# Reshaping a minibinder against a HIT family protein

The target is a HIT family protein from Bacillota.

Target sequence: MNTNDCFYCTKDERLQGLMIKICDMPCATFYLFKDQRYTGRCVLAFNDHKEEFFELTQEERSIFSESTATCARVLKDLFHADKINYAVYGDLGSHFHVHLVPKFKDGPEWGGPFTDTNPKTLLTDEAYDARIQLIKDALANSSRTYVRLGA

Starting minibinder: SEKTVPATAVHEIGGVEFPREILVRLRKLDDERYLAIVTNSKGKEHKAIVPIAAYERGNYEIPVPAEMVN

All the structures and binding outcomes here come from computation, and none has been measured.

## Variant 1: His11Leu and Phe18Tyr

In the starting binder, His11 rests on target Thr145, while Phe18 lies against target Pro26 and the helix carrying Ile63, Glu66 and Ser67. The way I see it, His11Leu with Phe18Tyr is a large predicted gain for binding, and this becomes the running best.

Leu11 keeps target Thr145 and also reaches Pro26 and Ile63. Tyr18 shifts along the target helix to Glu59, Ser62 and Ile63, hydrogen bonding to Ser62. Plausibly the leucine covers a hydrophobic patch while the tyrosine hydroxyl finds a polar partner, though I cannot divide the credit.

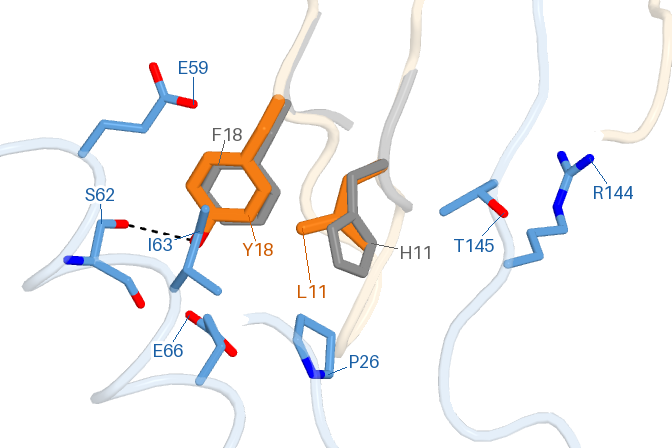
His11Leu and Phe18Tyr, with the old binder overlaid on the new pose, old side chains in gray, new ones in orange, and target residues including Pro26, Ser62 and Ile63 in blue. Each close-up shows one of several predicted models, with close polar atoms joined by dashes; the discussion ignores those that don't recur across predictions.

## Variant 2: Glu12Gln and Glu61Trp

Binder Glu12 and Glu61 both form salt bridges with target Arg144, and Glu61 also leans on target Tyr146. The model suggests that Glu12Gln with Glu61Trp leaves affinity far lower than before, so the running best stands.

Gln12 still hydrogen bonds to target Arg144, and Trp61 meets target Glu66 and Tyr146, but both salt bridges vanish. Binder Leu11 also leaves target Pro26 and Ile63. Lost charge pairing and a bulky ring disturbing the fit could each contribute.

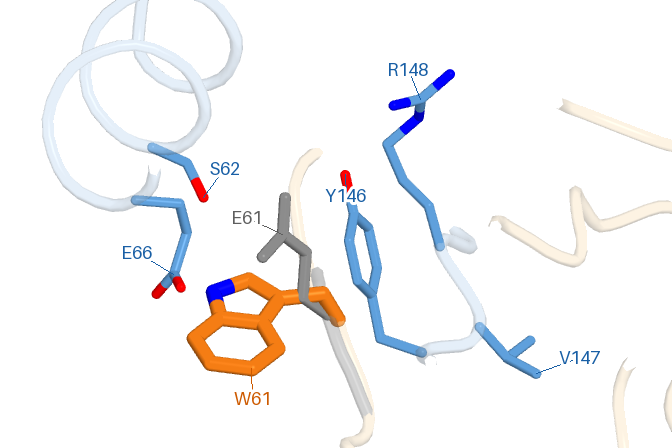
Glu61Trp near target Glu66 and Tyr146, with the old binder overlaid on the new pose.

## Variant 3: Glu12Phe and Ile62Ser

Binder Glu12 holds target Arg144 by backbone and side chain, while Ile62 pairs with the backbone of target Val147 and touches Leu149. With Glu12Phe and Ile62Ser, predicted association is strongly disfavored relative to the running best, and neither is kept.

The backbone hydrogen bonds survive at both positions, but the side-chain contacts go. Serine is probably too small and polar to cover target Leu149, and the missing salt bridge may add to the cost.

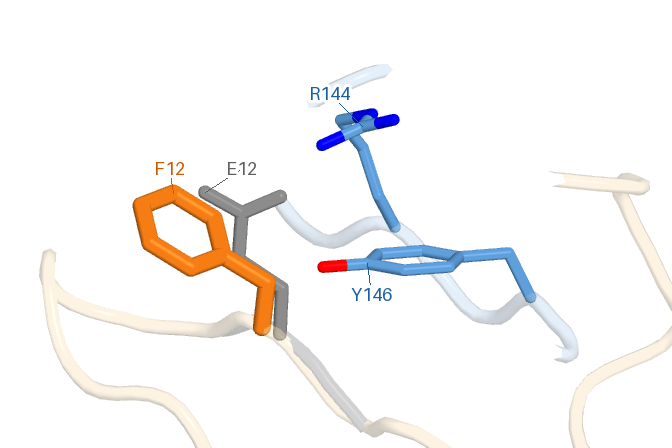
Glu12Phe beside target Arg144 and Tyr146.

## Variant 4: Glu12Asp and Glu17Asn

Binder Glu12 pairs with target Arg144; Glu17 forms a salt bridge with target Arg148 and a hydrogen bond with Tyr146. As I read it, Glu12Asp with Glu17Asn is a large loss for modelled binding, and both are dropped.

Asp12 retains the salt bridge but no longer lies snugly against the arginine. Asn17 loses both polar interactions and only grazes target Tyr146. These shorter side chains may lack the reach this surface needs.

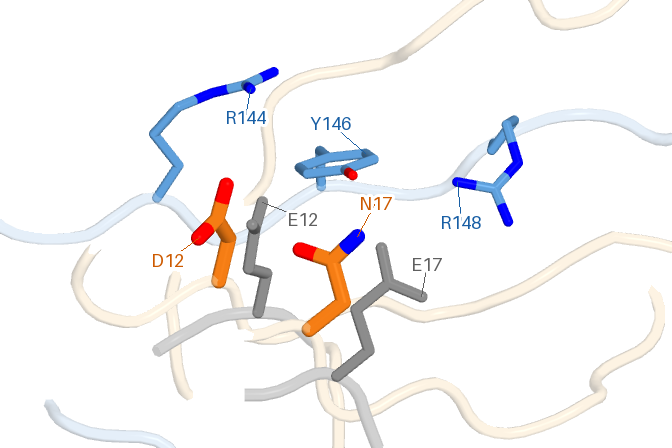
Glu12Asp and Glu17Asn with target Arg144, Tyr146 and Arg148.

## Variant 5: Glu56Ile and Glu61Gly

Glu56, on the binder's helix, just brushes target Ala151, whereas binder Glu61 engages target Arg144 and Tyr146. The model puts affinity far lower after Glu56Ile and Glu61Gly, leaving the running best unchanged.

Ile56 remains peripheral, and Gly61 gives up both side-chain interactions. I suspect the glycine, which also tends to loosen a strand, but it is not tested alone.

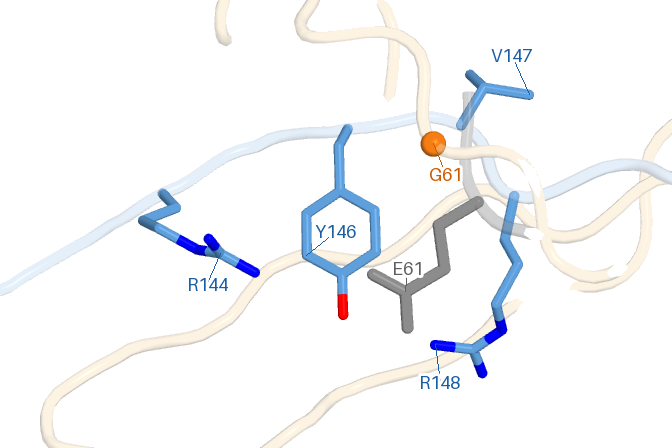
Glu61Gly opposite target Arg144, Tyr146, Val147 and Arg148.

## Variant 6: Glu12Arg and Val16Lys

Binder Glu12 offers a negative charge to target Arg144, and Val16 sets a nonpolar side chain against target Glu66. For the binder carrying Glu12Arg and Val16Lys, predicted association is favored over the running best, which it replaces.

Lys16 stays against target Glu66 and adds a salt bridge, and binder Asn70 picks up target Cys27. Arg12 keeps only the backbone bond to target Arg144, while binder Glu17 lets go of target Tyr146 and Arg148. The lysine's complementary charge seems the likeliest compensation for these losses.

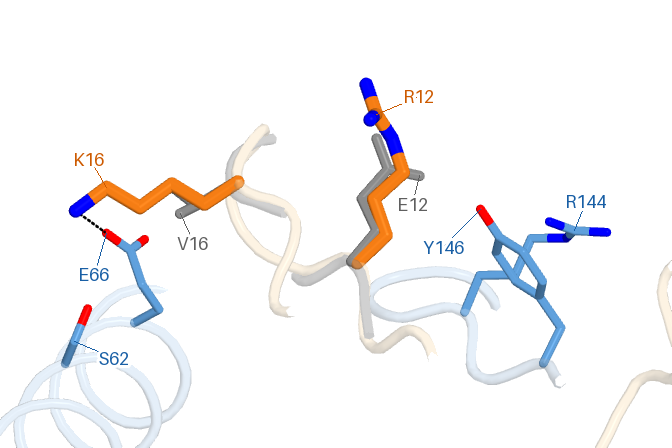
Glu12Arg and Val16Lys with target Ser62, Glu66, Arg144 and Tyr146.

## Variant 7: Val10Ile and Asn59Asp

Binder Val10 meets target Tyr146 through backbone and side chain; Asn59 touches target Arg148 and bonds to the Leu149 backbone. To my eye, Val10Ile with Asn59Asp is a non-event for predicted binding, and neither is carried forward.

Ile10 extends to target Arg148, which also gains a salt bridge from binder Glu61, but Asp59 nearly disengages. The gains and losses may simply cancel.

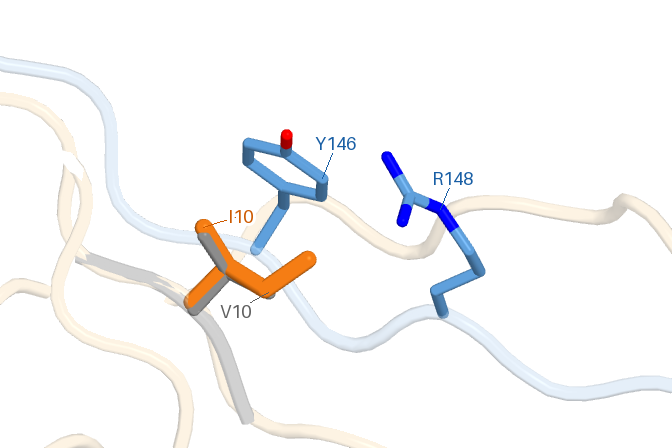
Val10Ile against target Tyr146 and Arg148.

## Variant 8: Val10Leu and Arg12Glu

On the binder's first strand, Val10 sits on target Tyr146 and Arg12 pairs with the backbone of target Arg144. The model suggests that Val10Leu with Arg12Glu leaves affinity about where it was, so the running best stays.

Leu10 adds contact with target Arg148, and Glu12 recovers its salt bridge and hydrogen bonds to target Tyr146. The extra contacts bring no evident benefit. Since Arg12 is dispensable here, I lean further toward Lys16 as the source of the gain in variant 6.

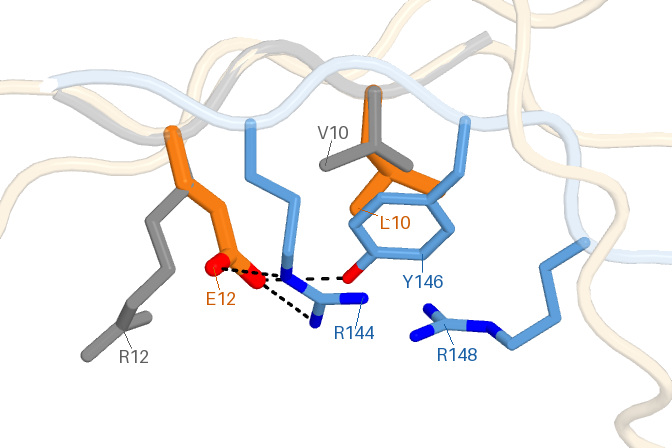
Val10Leu and Arg12Glu along target Arg144, Tyr146 and Arg148.

## Variant 9: Val24Glu and Ile62Ser

Binder Val24 lies at the fringe of target Val147 and Leu149, the same pair that binder Ile62 engages directly. With Val24Glu and Ile62Ser, computed association is heavily disfavored relative to the running best, and both are discarded.

The model cannot place this binder reliably, so there are no new contacts to read. Putting a charge beside a hydrophobic patch while removing its nonpolar cover is a plausible cause.

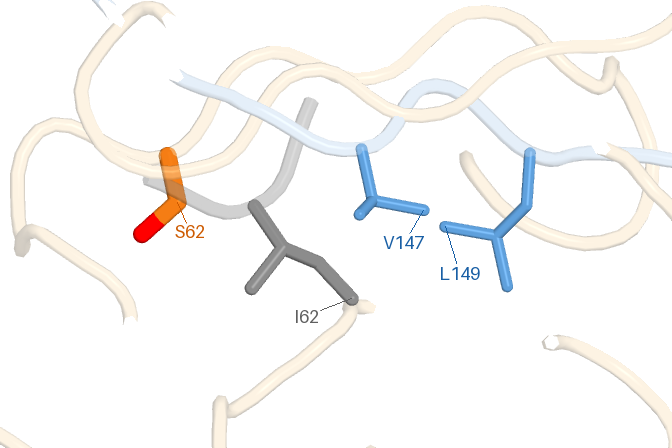
Ile62Ser near target Val147 and Leu149, with the variant overlaid on the earlier design's pose.

## Variant 10: Lys42Asp and Val64Ser

Binder Lys42 forms a salt bridge with target Asp48. In another binder loop, Val64 hydrogen bonds to target Thr145 and lies across Thr145, Tyr146 and Val147. I see Lys42Asp with Val64Ser as a large predicted loss for binding, and the running best holds.

Again no trustworthy arrangement emerges. Asp42 could repel the target aspartate, and Ser64 would offer less hydrophobic surface, but either explanation is conjecture.

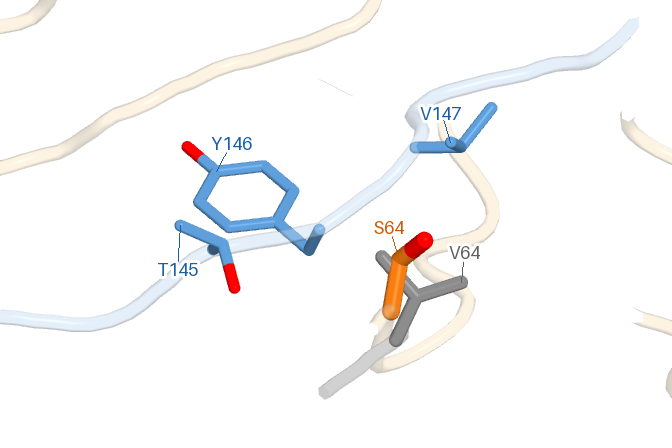
Val64Ser with target Thr145, Tyr146 and Val147.

## Variant 11: Pro63Asp and Ala66Trp

Binder Pro63 only skims target Thr145 and Tyr146, and Ala66 hardly reaches target Met25, Pro26 and Thr145. The model suggests that Pro63Asp with Ala66Trp leaves affinity higher than before, making this the running best.

Asp63 forms a salt bridge with target Arg144, and Trp66 settles onto target Pro26 and Cys27. Binder Arg20 also pairs with target Glu59. Two underused positions now make real contacts, apparently outweighing some lost contact with target Thr145 and the approach of binder Arg12 to the like charge of target Arg144.

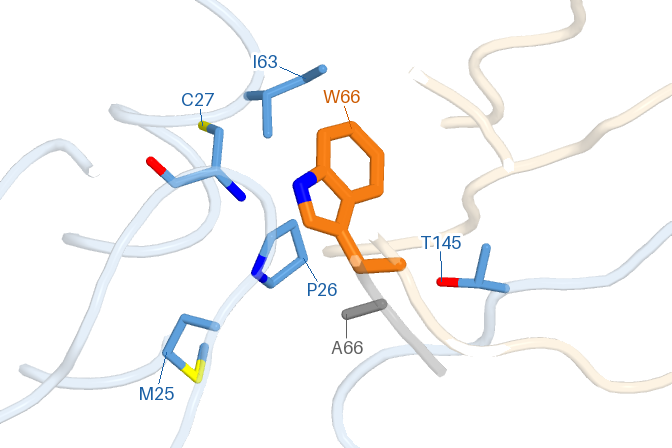
Ala66Trp by target Met25, Pro26 and Cys27.

## Variant 12: Ile13His and Gly14Gln

Binder Ile13 nestles among target Pro26, Glu66, Ser67 and Ser143, while Gly14 makes glancing contact with target Glu66 and Ser142. For the binder carrying Ile13His and Gly14Gln, modelled association is much less favorable than for the running best, so neither stays.

His13 instead hydrogen bonds to the target backbone at Ala140 and Ser142 and touches Asn141, and Gln14 rests on target Ala140. Binder Leu11 and Lys16 lose packing too. The new polar contacts seem a poor exchange for a seated isoleucine.

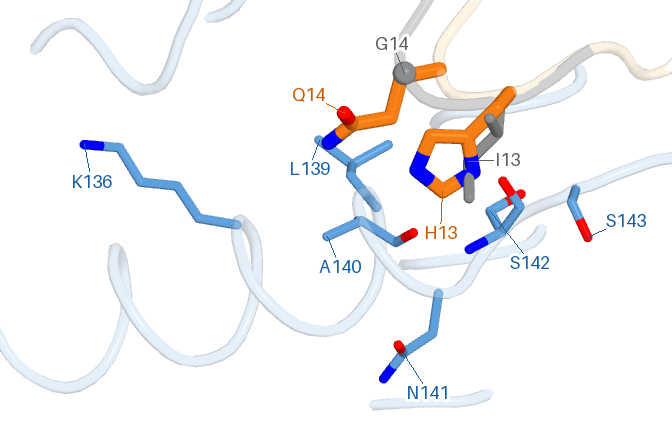
Ile13His and Gly14Gln near target Ala140, Asn141 and Ser142, with the old binder overlaid on the new pose.

## Variant 13: Arg12Glu and Tyr18Phe

Binder Arg12 now hydrogen bonds to target Tyr146 while sitting close to Arg144. Binder Tyr18 covers target Glu59, Ser62 and Ile63 and hydrogen bonds to Ser62. My reading is that Arg12Glu with Tyr18Phe is a large loss for predicted binding, and neither reversion is kept.

Glu12 holds only its backbone bond, with no salt bridge this time. Phe18 remains on the helix without the hydrogen bond, and binder Trp66 loses target Pro26. Because Arg12Glu is tolerated in variant 8, I suspect the missing hydroxyl, although the newer Asp63 might also make a nearby glutamate less welcome.

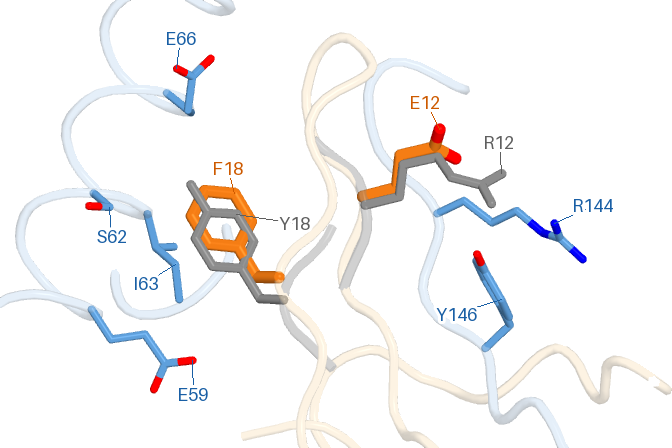
Arg12Glu and Tyr18Phe with target Ser62, Ile63, Arg144 and Tyr146.

## Variant 14: Arg12Phe and Asp63Met

Binder Arg12 and Asp63 both meet target Arg144, the first through its backbone and the second through a salt bridge. According to the model, Arg12Phe with Asp63Met leaves affinity much lower, and the running best remains.

Phe12 lies against target Arg144 and Met63 against target Tyr146, but the salt bridges from binder positions 61 and 63 both disappear. Surrounding an arginine with nonpolar groups while removing its counter-charges is probably costly.

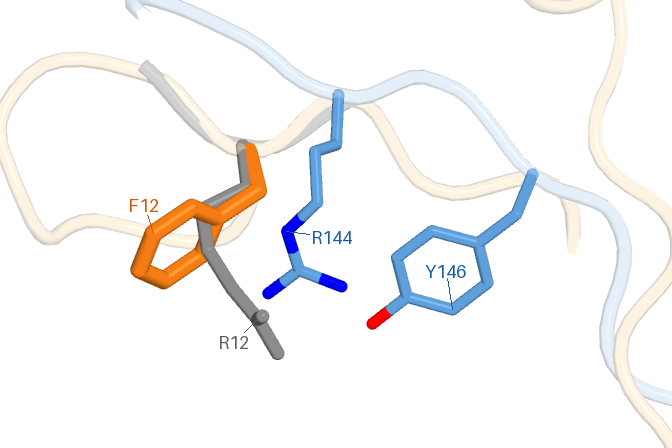
Arg12Phe next to target Arg144 and Tyr146.

## Variant 15: Tyr55Phe and Asp63Glu

Binder Tyr55 cradles the target's terminal Leu149, Gly150 and Ala151, while Asp63 pairs with target Arg144. With Tyr55Phe and Asp63Glu, expected association is on par with the running best, which is retained.

Phe55 makes the same contacts, including a backbone bond to target Ala151, and Glu63 preserves the salt bridge. The ring and the negative charge appear to matter more than the hydroxyl or the exact length.

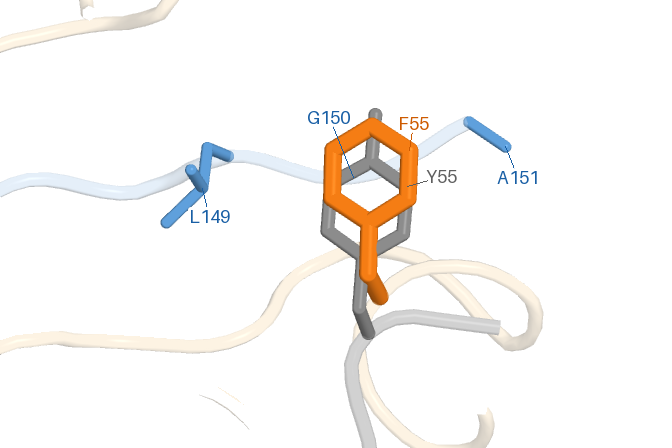
Tyr55Phe against target Leu149, Gly150 and Ala151.

## Variant 16: Ile13Arg and Tyr60Met

Binder Ile13 fills the space between target Pro26, Glu66, Ser67 and Ser143, and Tyr60 pairs with the backbone of target Leu149. The way I see it, Ile13Arg with Tyr60Met is a large computed loss for binding, so both are left behind.

Met60 keeps its backbone bond and adds packing on target Leu149. Arg13 retains only target Ser143, and binder Leu11 and Lys16 lose packing just as in variant 12. That repetition suggests position 13 accommodates a larger, polar side chain poorly.

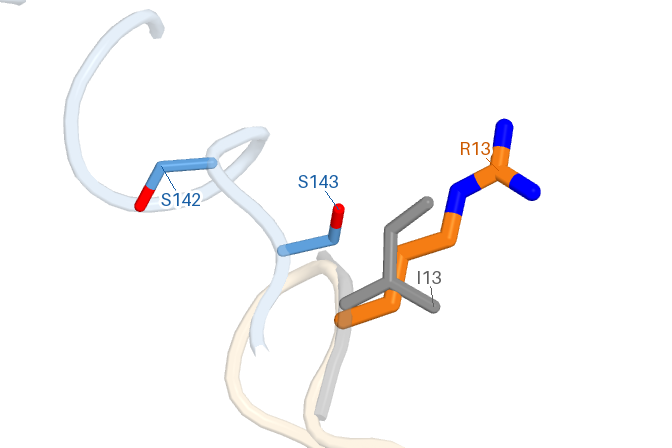
Ile13Arg near target Ser142 and Ser143, with the old binder overlaid on the new pose.

## Variant 17: Glu61His and Ile62Met

Binder Glu61 forms a salt bridge with target Arg144 and lies against Tyr146 and Arg148; binder Ile62 bonds to the target Val147 backbone and covers Leu149. The model suggests that Glu61His with Ile62Met leaves affinity roughly unchanged, and the running best stays.

His61 keeps the packing without the salt bridge, perhaps affordable because binder Asp63 still serves target Arg144. Met62 touches both target Val147 and Leu149, apparently supplying the hydrophobic cover that serine cannot.

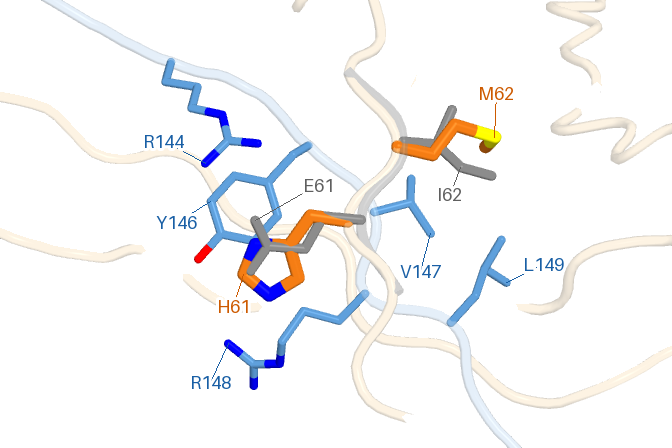
Glu61His and Ile62Met along target Arg144 and Tyr146 through Leu149.

## The resulting design

The overall best is variant 11, predicted to bind far better than the starting design and modelled with a confident interface. It carries His11Leu, Glu12Arg, Val16Lys, Phe18Tyr, Pro63Asp and Ala66Trp.

Final sequence: SEKTVPATAVLRIGGKEYPREILVRLRKLDDERYLAIVTNSKGKEHKAIVPIAAYERGNYEIDVPWEMVN

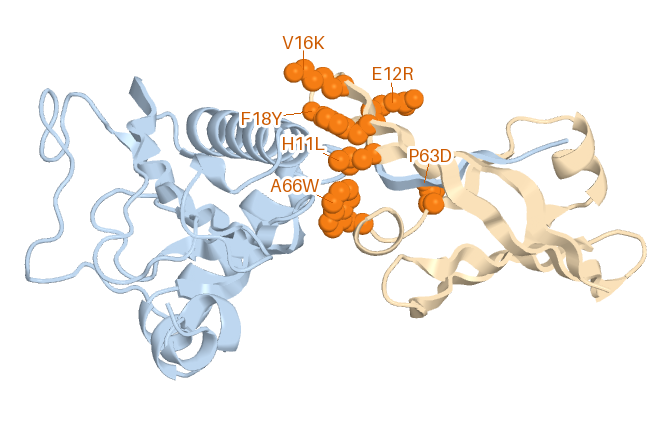
The whole final complex, with the target pale blue, the binder pale orange and side chains that differ from the start as orange spheres.

## What this target wants from a binder

The predictions favor backbone pairing along the target's terminal strand, Arg144 to Leu149, using binder positions 8, 10 and 12 on one side and 60, 62 and 64 on the other. They favor nonpolar cover over target Val147 and Leu149: isoleucine or methionine at binder position 62, valine at 64 and an aromatic ring at 55. Target Arg144 does best with an acidic partner, such as aspartate or glutamate at binder position 63.

Around target Pro26 and the neighboring helix, the favored binder combines hydrophobic Leu11, Ile13 and Trp66 with Tyr18 bonded to target Ser62 and Lys16 paired with target Glu66. Binder position 10 accepts valine, isoleucine or leucine, while the charge tolerated at 12 seems to depend on its surroundings.

The predictions argue against serine at binder positions 62 or 64, large polar residues at 13, glycine or tryptophan at 61, and stripping the acids from around target Arg144. Since every change comes paired with another, these single-position preferences remain inferences.